The target is bacterial Immunity protein 70.

Target sequence: MAVGFKVGFLWYQIGSGDFLHCFFSTVAVNLENNSWGSRFPLIMNQLYQGSLESENVSKALIELNTIKEELRKISPNKVIWDIDDIKKLPPWGDNISKDITDLSNYFVTSDGEDFLTLFKHALEKSQELGLPIEIESL

Starting antibody Fv, with heavy (HC) and light (LC) chains each numbered sequentially: VH: QVQLVQSGAEVKKPGASVKVSCKAFGYNFTVYWMHWVRQAPGQGLEWVGWIIPNNGDTNYAQKFQGRVTMTRDTSISTAYMELSRLRSDDTAVYYCARDRPYPLSFDIWGQGTMVTVSS VL: DIQMTQSPSSVSASVGDRVTIACRASESVSKRLNWYQQRPGKAPQLLIYAASNLESGVPSRFSGSGSGTDFTLTINSLQPEDFATYYCQQSKSKRRTFGGGTKLEIK

Folding the sequences together gives this model.
Amino acid sequence: MAVGFKVGFLWYQIGSGDFLHCFFSTVAVNLENNSWGSRFPLIMNQLYQGSLESENVSKALIELNTIKEELRKISPNKVIWDIDDIKKLPPWGDNISKDITDLSNYFVTSDGEDFLTLFKHALEKSQELGLPIEIESL
Amino acid sequence: QVQLVQSGAEVKKPGASVKVSCKAFGYNFTVYWMHWVRQAPGQGLEWVGWIIPNNGDTNYAQKFQGRVTMTRDTSISTAYMELSRLRSDDTAVYYCARDRPYPLSFDIWGQGTMVTVSS
Amino acid sequence: DIQMTQSPSSVSASVGDRVTIACRASESVSKRLNWYQQRPGKAPQLLIYAASNLESGVPSRFSGSGSGTDFTLTINSLQPEDFATYYCQQSKSKRRTFGGGTKLEIK
């Protein structure tokens, strides 16, 4: 099942639900000390639970920028596939592109886009249009 | 195994309060929102409200506003629902349910707690 | 809050029949519509999510369709274990609402 960000009629393709959970698990473990949503409640609680209203997007962009800057300092081997099963590895194991240098560029969408860049663009569009950003599955 | 286990049946008189518990097993309790749903005998499902386990934020159906309080204890992975000023039409089975984030759906339900309100 | 209307309220059918249950929302919920099955004396169980996706372990004789305001649940080749009550639920809003339920009785 493919998931993406939806803003009105716009679709931003992410990948599988498991891939999306991997991103959120990685943030919770590495940046929130296993305390889900303690630092980034708009992204981790509101958006991950389906949607974020446009009036909260400017604060969510600040959250996302902080996430990106801190992930830049963290080795790819600190990725967490599933917070509910810490021992579980990504399906690709440690077979990653040499171009991936840290967790800020680790996440690549099913369409080959940089996930954090796509995420930022979706939030910016939500703010521009005054429409909620939603996580939907096809 | 992922599951939600609720406290046992309760018999109460009108005007009393009841507190139902819901203990989570097999998953990280703070990751998922928790909902409460009730079902009167022979009736349909009625949403009562939700709680965010990591911070305690809540939202209640208008019908229950002022009578329901949802809390949690993250140290024992347990959610609570308290309903006050009970009346006979509060007789129902009360369920807790975990909300899966993509897509939003109640993928795990507790077994239900029968609350009977009778004089 | 978004109102959900289910029809019929009950249906009587035989093993092997095809049964269709309708659910209508008071406003568009896009594809954010779930179906639950509740067997007598049991908690509800998730059957279909996002209008048309079968939850893991649900038999392929179940299918869902629709978008916007009008949705259907279809059971092809009804089995004895399908005797239950079925509820739709919109998930567009975090303030969830359910349809009134459809009780499926086997003749």

All structures and binding outcomes here are computed predictions, not measurements.

## Candidate 1

Q: The starting design is our first template, the best design so far. HC Tyr32 hydrogen-bonds to target Asp84, while HC Asn55 and HC Asp99 graze target Asn45 and Gln49, respectively. Do HC Tyr32Lys, Asn55Ile and Asp99Ser reduce predicted binding?

A: Yes, sharply. No reliable bound structure emerges, so contacts cannot show which edit is responsible.

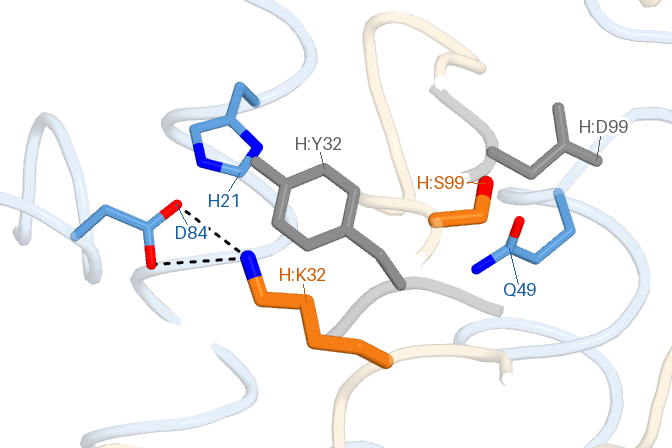
HC Tyr32Lys and Asp99Ser, old side chains gray and new ones orange, with target His21, Gln49 and Asp84 in blue. Throughout, dashed lines are the polar contacts of just the one model drawn; the discussion ignores those that don't recur across predictions.

## Candidate 2

Q: HC Asn54 hydrogen-bonds to the target's Asn45 and Trp36 backbone, and HC Leu104 rests against target Gln49. Up, down or flat: predicted binding after HC Asn54His and Leu104Thr?

A: Far down. The binder's placement becomes uncertain, leaving the cause open.

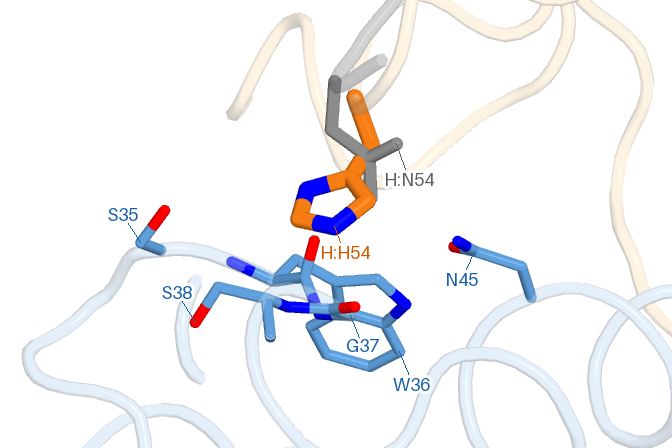
HC Asn54His, overlaid on the template's pose, with target Ser35, Trp36, Gly37, Ser38 and Asn45.

## Candidate 3

Q: HC Pro103, in CDR-H3, lies against target Met1 and Ser137. Where does HC Pro103Asn land relative to the template in predicted binding?

A: Above it, becoming the new template. The asparagine has no stable target partner, so its own contacts do not explain the gain. Elsewhere, LC Lys92 takes over from LC Arg32 in a salt bridge with target Glu134, and LC Lys94 settles against target Gln46.

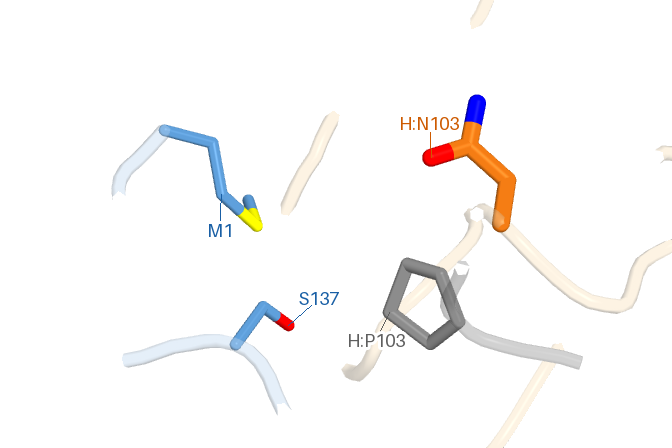
HC Pro103Asn with target Met1 and Ser137.

## Candidate 4

Q: HC Leu104 leans on target Gln49. Might HC Leu104Gln be expected to bind more poorly?

A: Yes, poorer binding is expected. Glutamine still meets target Gln49, but LC Lys92 loses its salt bridge and LC Lys94 its packing against target Gln46. A nonpolar side chain may seat this loop better.

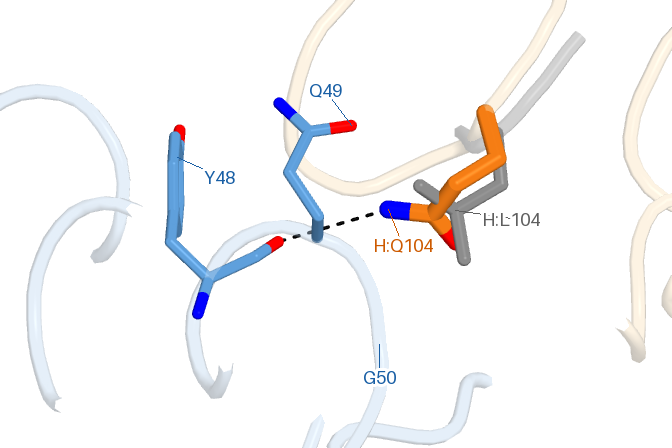
HC Leu104Gln with target Tyr48, Gln49 and Gly50.

## Candidate 5

Q: The HC Asn28 backbone hydrogen-bonds to target Asp84, HC Trp33 covers target Asn45 and Gln49, and LC Lys92 pairs with target Glu134. True or false: HC Asn28Thr and Trp33Asn with LC Lys92Arg would outperform the template in predicted binding.

A: False, they would underperform. Threonine adds hydrogen bonds to the target's Asp84 and Ile83 backbone, and arginine keeps the salt bridge. However, HC Asn33 no longer covers target Asn45, and LC Ser30 and Arg32 release target Glu136. Losing the broad tryptophan ring may outweigh the new bonds, though that edit is not isolated.

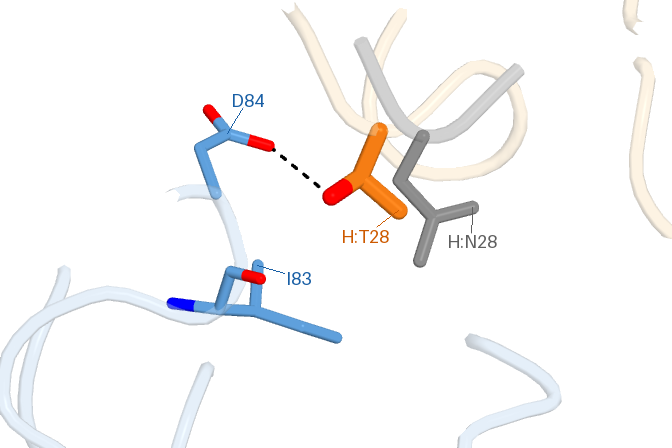
HC Asn28Thr with target Ile83 and Asp84.

## Candidate 6

Q: HC Val31 touches target Trp36 and Ile83, and HC Pro101 touches target Tyr48. HC Tyr102 lies against target Gly17, His21 and Tyr48 and hydrogen-bonds to Asp18. Do HC Val31Thr, Pro101His and Tyr102Phe reduce predicted binding?

A: No, they increase it, and all three enter the template. Threonine stays against target Trp36. Histidine hydrogen-bonds to target Trp36 and Gln49 while still touching Tyr48. Phenylalanine nestles among target Val3, Gly17, Tyr48 and Ile135, bonding backbone to backbone with Tyr48. Histidine offers polar ring atoms that proline lacks, and shedding the tyrosine hydroxyl may suit the nonpolar patch, but this candidate cannot apportion the credit.

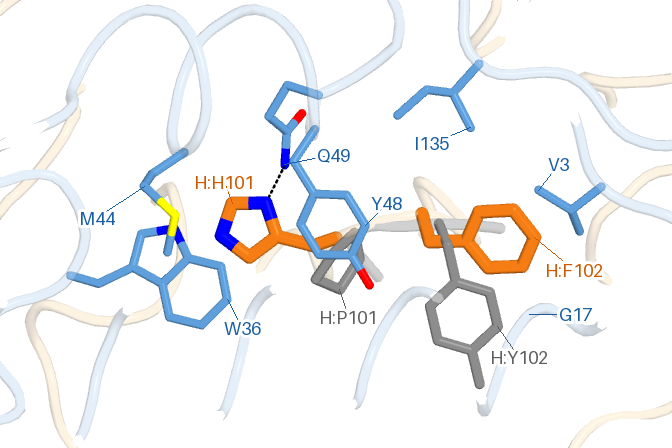
HC Tyr102Phe and Pro101His with target Val3, Gly17, Trp36, Met44, Tyr48, Gln49 and Ile135.

## Candidate 7

Q: HC Asn54 now hydrogen-bonds to target Ser35 and touches Ser38, while LC Asn53 only brushes target Met1. Up, down or flat: predicted binding after HC Asn54Gln and LC Asn53Tyr?

A: Up, and both edits carry forward. Glutamine stays against target Ser38 without the hydrogen bond, and tyrosine packs against target Met1. An aromatic ring is a plausible partner for methionine, although either edit could supply the gain.

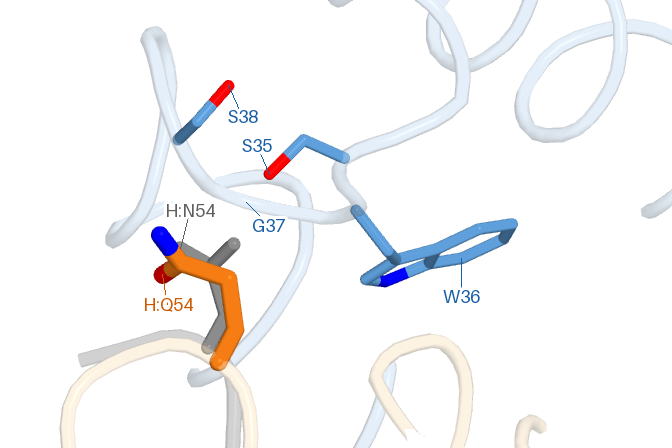
HC Asn54Gln with target Ser35, Trp36, Gly37 and Ser38.

## Candidate 8

Q: HC Leu104 contacts target Gln49, and LC Tyr53 contacts target Met1. Where does predicted binding land relative to the template with HC Leu104Gln and LC Tyr53Ile?

A: Below it. Glutamine adds a hydrogen bond to the target's Tyr48 backbone, but isoleucine finds no lasting contact. The glutamine edit is already unfavorable alone in an earlier template, and releasing target Met1 may add to the cost.

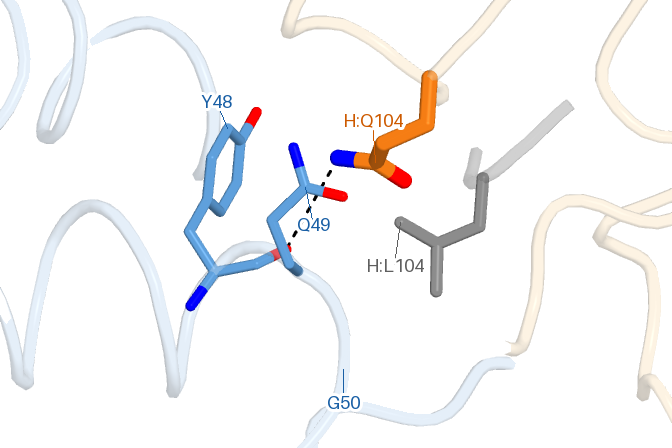
HC Leu104Gln beside target Tyr48, Gln49 and Gly50.

## Candidate 9

Q: LC Lys94, in CDR-L3, hydrogen-bonds to the target's Gln46 and Ser51 backbones and Ser51 side chain, while lying along Gln46 and Gln49. Might LC Lys94Gln be expected to bind more poorly?

A: Yes, weaker binding is expected. Glutamine only skims target Gln46 and Gln49, and HC Phe102 loses its packing with target Val3, Tyr48 and Ile135. Lysine's reach and positive tip probably suit this cluster of oxygen atoms.

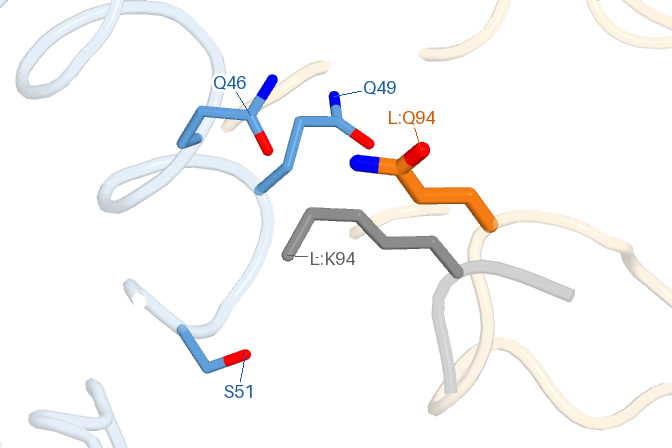
LC Lys94Gln with target Gln46, Gln49 and Ser51.

## Candidate 10

Q: HC Ile52 grazes target Asn45, LC Ser30 hydrogen-bonds to target Glu136, and LC Tyr53 rests on target Met1. True or false: HC Ile52Leu with LC Ser30Asp and Tyr53Gly would beat the template in predicted binding.

A: False, they would fall far short. Leucine remains peripheral, glycine scarcely reaches target Met1, and aspartate brings negative charge beside target Glu134 and Glu136. LC Lys92 loses its bridge to the latter, and HC His101 loses its hydrogen bonds. Repulsion and lost packing may both contribute.

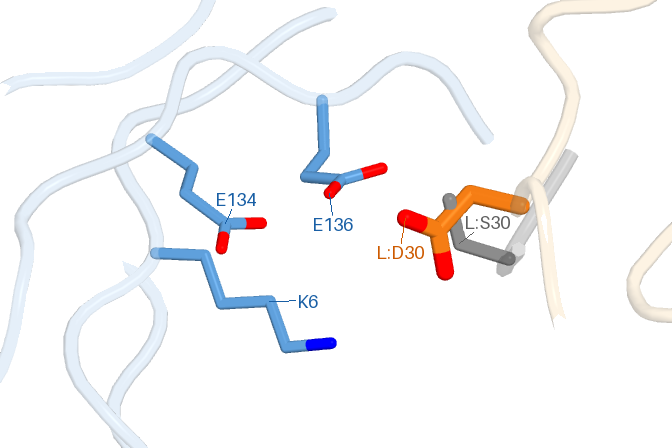
LC Ser30Asp with target Lys6, Glu134 and Glu136.

## Candidate 11

Q: LC Lys31 touches target Leu138, and LC Lys94 engages target Gln46, Gln49 and Ser51. Do LC Lys31Met and Lys94Ser reduce predicted binding?

A: Yes, greatly. Methionine gains contacts with target Met1 and Ser137, but serine hardly reaches target Gln49. It is probably too short to replace lysine's hydrogen bonds, though the methionine could also contribute to the drop.

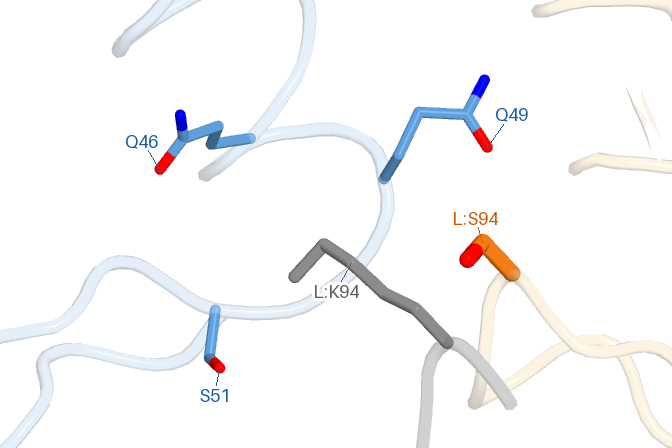
LC Lys94Ser with target Gln46, Gln49 and Ser51.

## Candidate 12

Q: HC Tyr32 touches and hydrogen-bonds to target Asp84, while LC Lys94 bonds to target Gln46 and Ser51. Up, down or flat: predicted binding after HC Tyr32Arg and LC Lys94Ser?

A: Steeply down. Arginine forms a salt bridge with target Asp84, but serine makes no consistent contact. Since the previous candidate shares this serine, losing LC Lys94 is the likeliest common cause.

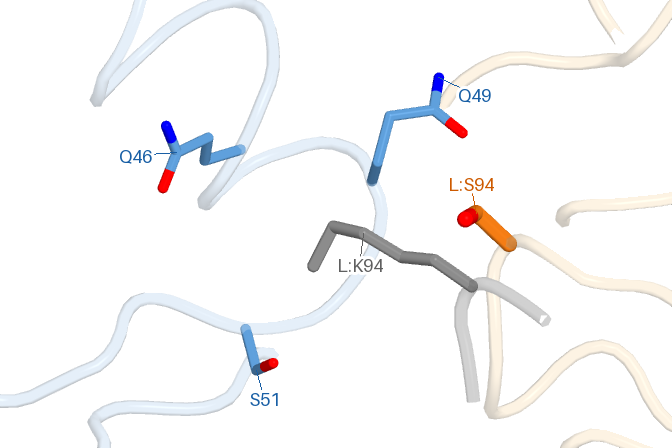
LC Lys94Ser shown with target Gln46, Gln49 and Ser51.

## Candidate 13

Q: HC Asn103 just brushes target Met1. Where does the reversion HC Asn103Pro land relative to the template in predicted binding?

A: About on par, so asparagine stays. Proline packs against target Met1 and LC Arg32 engages target Gly50, while HC His101 loses its hydrogen bonds. These changes may cancel, and asparagine's earlier advantage seems to depend on the surrounding sequence.

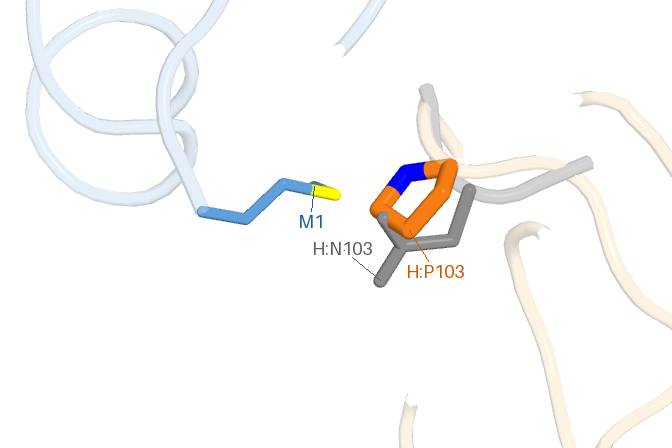
HC Asn103Pro with target Met1.

## Candidate 14

Q: HC Thr31 sits against target Trp36. Might HC Thr31Val be expected to bind more poorly?

A: Yes, poorer binding is predicted. Valine keeps that contact and adds target Ile83, so the contacts do not explain the loss. This lone reversion does show that threonine contributes in this template. Given their similar shapes, the difference may lie in polarity.

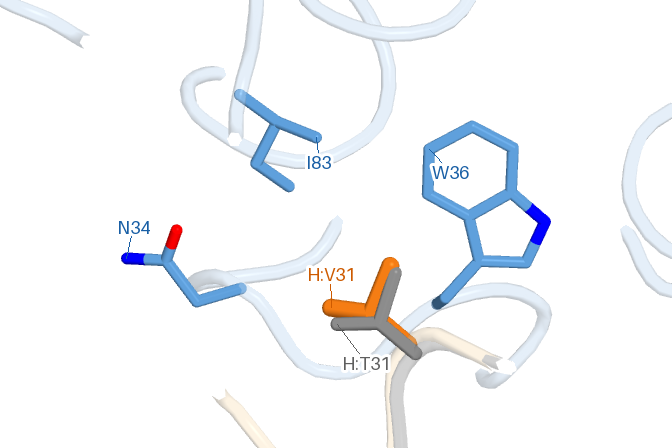
HC Thr31Val with target Asn34, Trp36 and Ile83.

## Candidate 15

Q: HC Ile52 skims target Asn45, LC Lys31 touches target Leu138, and LC Arg32 hydrogen-bonds to the target's Ile135 backbone. True or false: HC Ile52Val with LC Lys31His and Arg32His would improve predicted binding.

A: False, it would drop a long way. Valine stays marginal, LC His31 grazes target Ser137, and LC His32 hydrogen-bonds to target Glu136. LC Lys94 also loses part of its network. Replacing long, positive side chains with mostly neutral ones probably suits this acidic strand poorly.

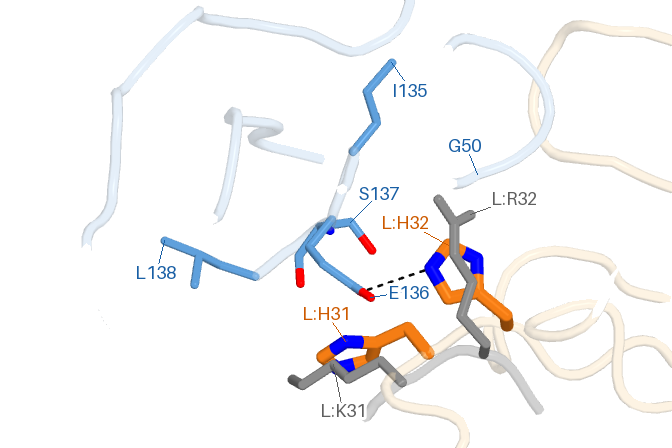
LC Arg32His and Lys31His with target Gly50, Ile135, Glu136, Ser137 and Leu138.

## Candidate 16

Q: HC Phe102 contacts target Met1, Val3, Gly17, Tyr48 and Ile135, while HC Asn103 hardly meets target Met1. Do HC Phe102Val and Asn103Val reduce predicted binding?

A: No, it roughly holds, and the template is unchanged. HC Val102 retains only target Tyr48, while HC Val103 rests on target Met1. The new packing may compensate, or the ring may matter less than its contacts suggest.

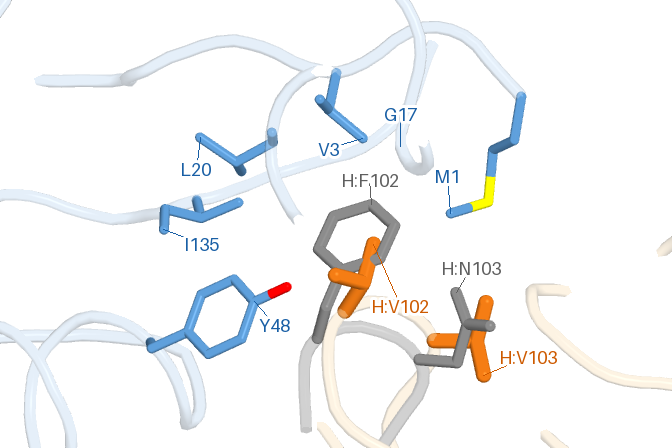
HC Phe102Val and Asn103Val with target Met1, Val3, Gly17, Leu20, Tyr48 and Ile135.

## Candidate 17

Q: LC Arg32 bonds to the target's Ile135 backbone, between Glu134 and Glu136. Up, down or flat: predicted binding after LC Arg32Gln?

A: Far down. Glutamine holds no stable contact, and HC Phe102 slips from target Val3 and Ile135. This single edit isolates the arginine's importance, which probably comes from its length and positive charge.

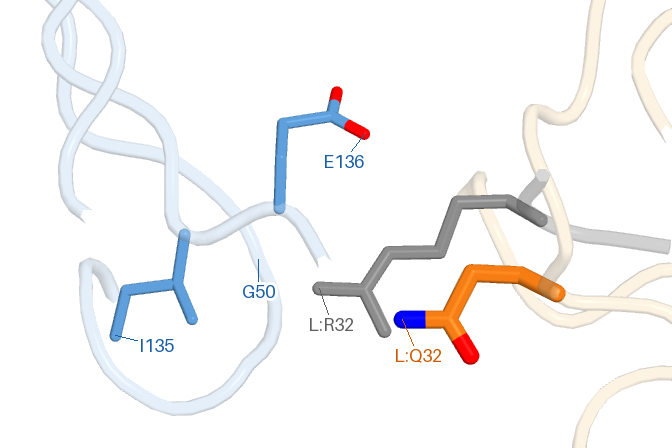
LC Arg32Gln with target Gly50, Ile135 and Glu136.

## What the predictions favor

Candidate 7 is the best overall, with far better predicted binding than the start. It carries HC Val31Thr, Asn54Gln, Pro101His, Tyr102Phe and Pro103Asn, plus LC Asn53Tyr.

Final sequences: VH: QVQLVQSGAEVKKPGASVKVSCKAFGYNFTTYWMHWVRQAPGQGLEWVGWIIPQNGDTNYAQKFQGRVTMTRDTSISTAYMELSRLRSDDTAVYYCARDRHFNLSFDIWGQGTMVTVSS VL: DIQMTQSPSSVSASVGDRVTIACRASESVSKRLNWYQQRPGKAPQLLIYAASYLESGVPSRFSGSGSGTDFTLTINSLQPEDFATYYCQQSKSKRRTFGGGTKLEIK

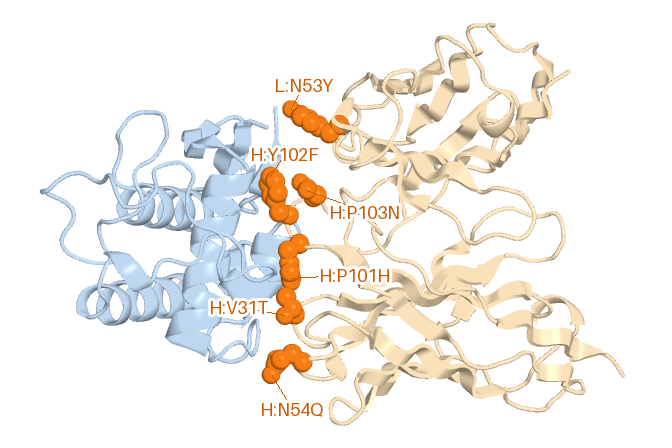
The final complex, target pale blue and binder pale orange, with side chains that differ from the start as orange spheres.

The predictions favor long, positive side chains at LC 32, beside the target's acidic strand, and LC 94, reaching target Gln46 and Ser51. Single edits also favor nonpolar leucine at HC 104 against target Gln49, and small, polar threonine at HC 31 against target Trp36.

Combined edits give less direct support for hydrogen-bonding HC His101 and for aromatic rings at HC 32, HC 33 and LC 53. The favored design also pairs LC Lys92 with target Glu134 and Glu136. HC 102 appears to accept nonpolar residues of different sizes, and HC 103 is fairly tolerant.

The predictions argue against negative charge at LC 30, against shortening or neutralizing LC Arg32 or Lys94, and against trading established packing for extra hydrogen bonds.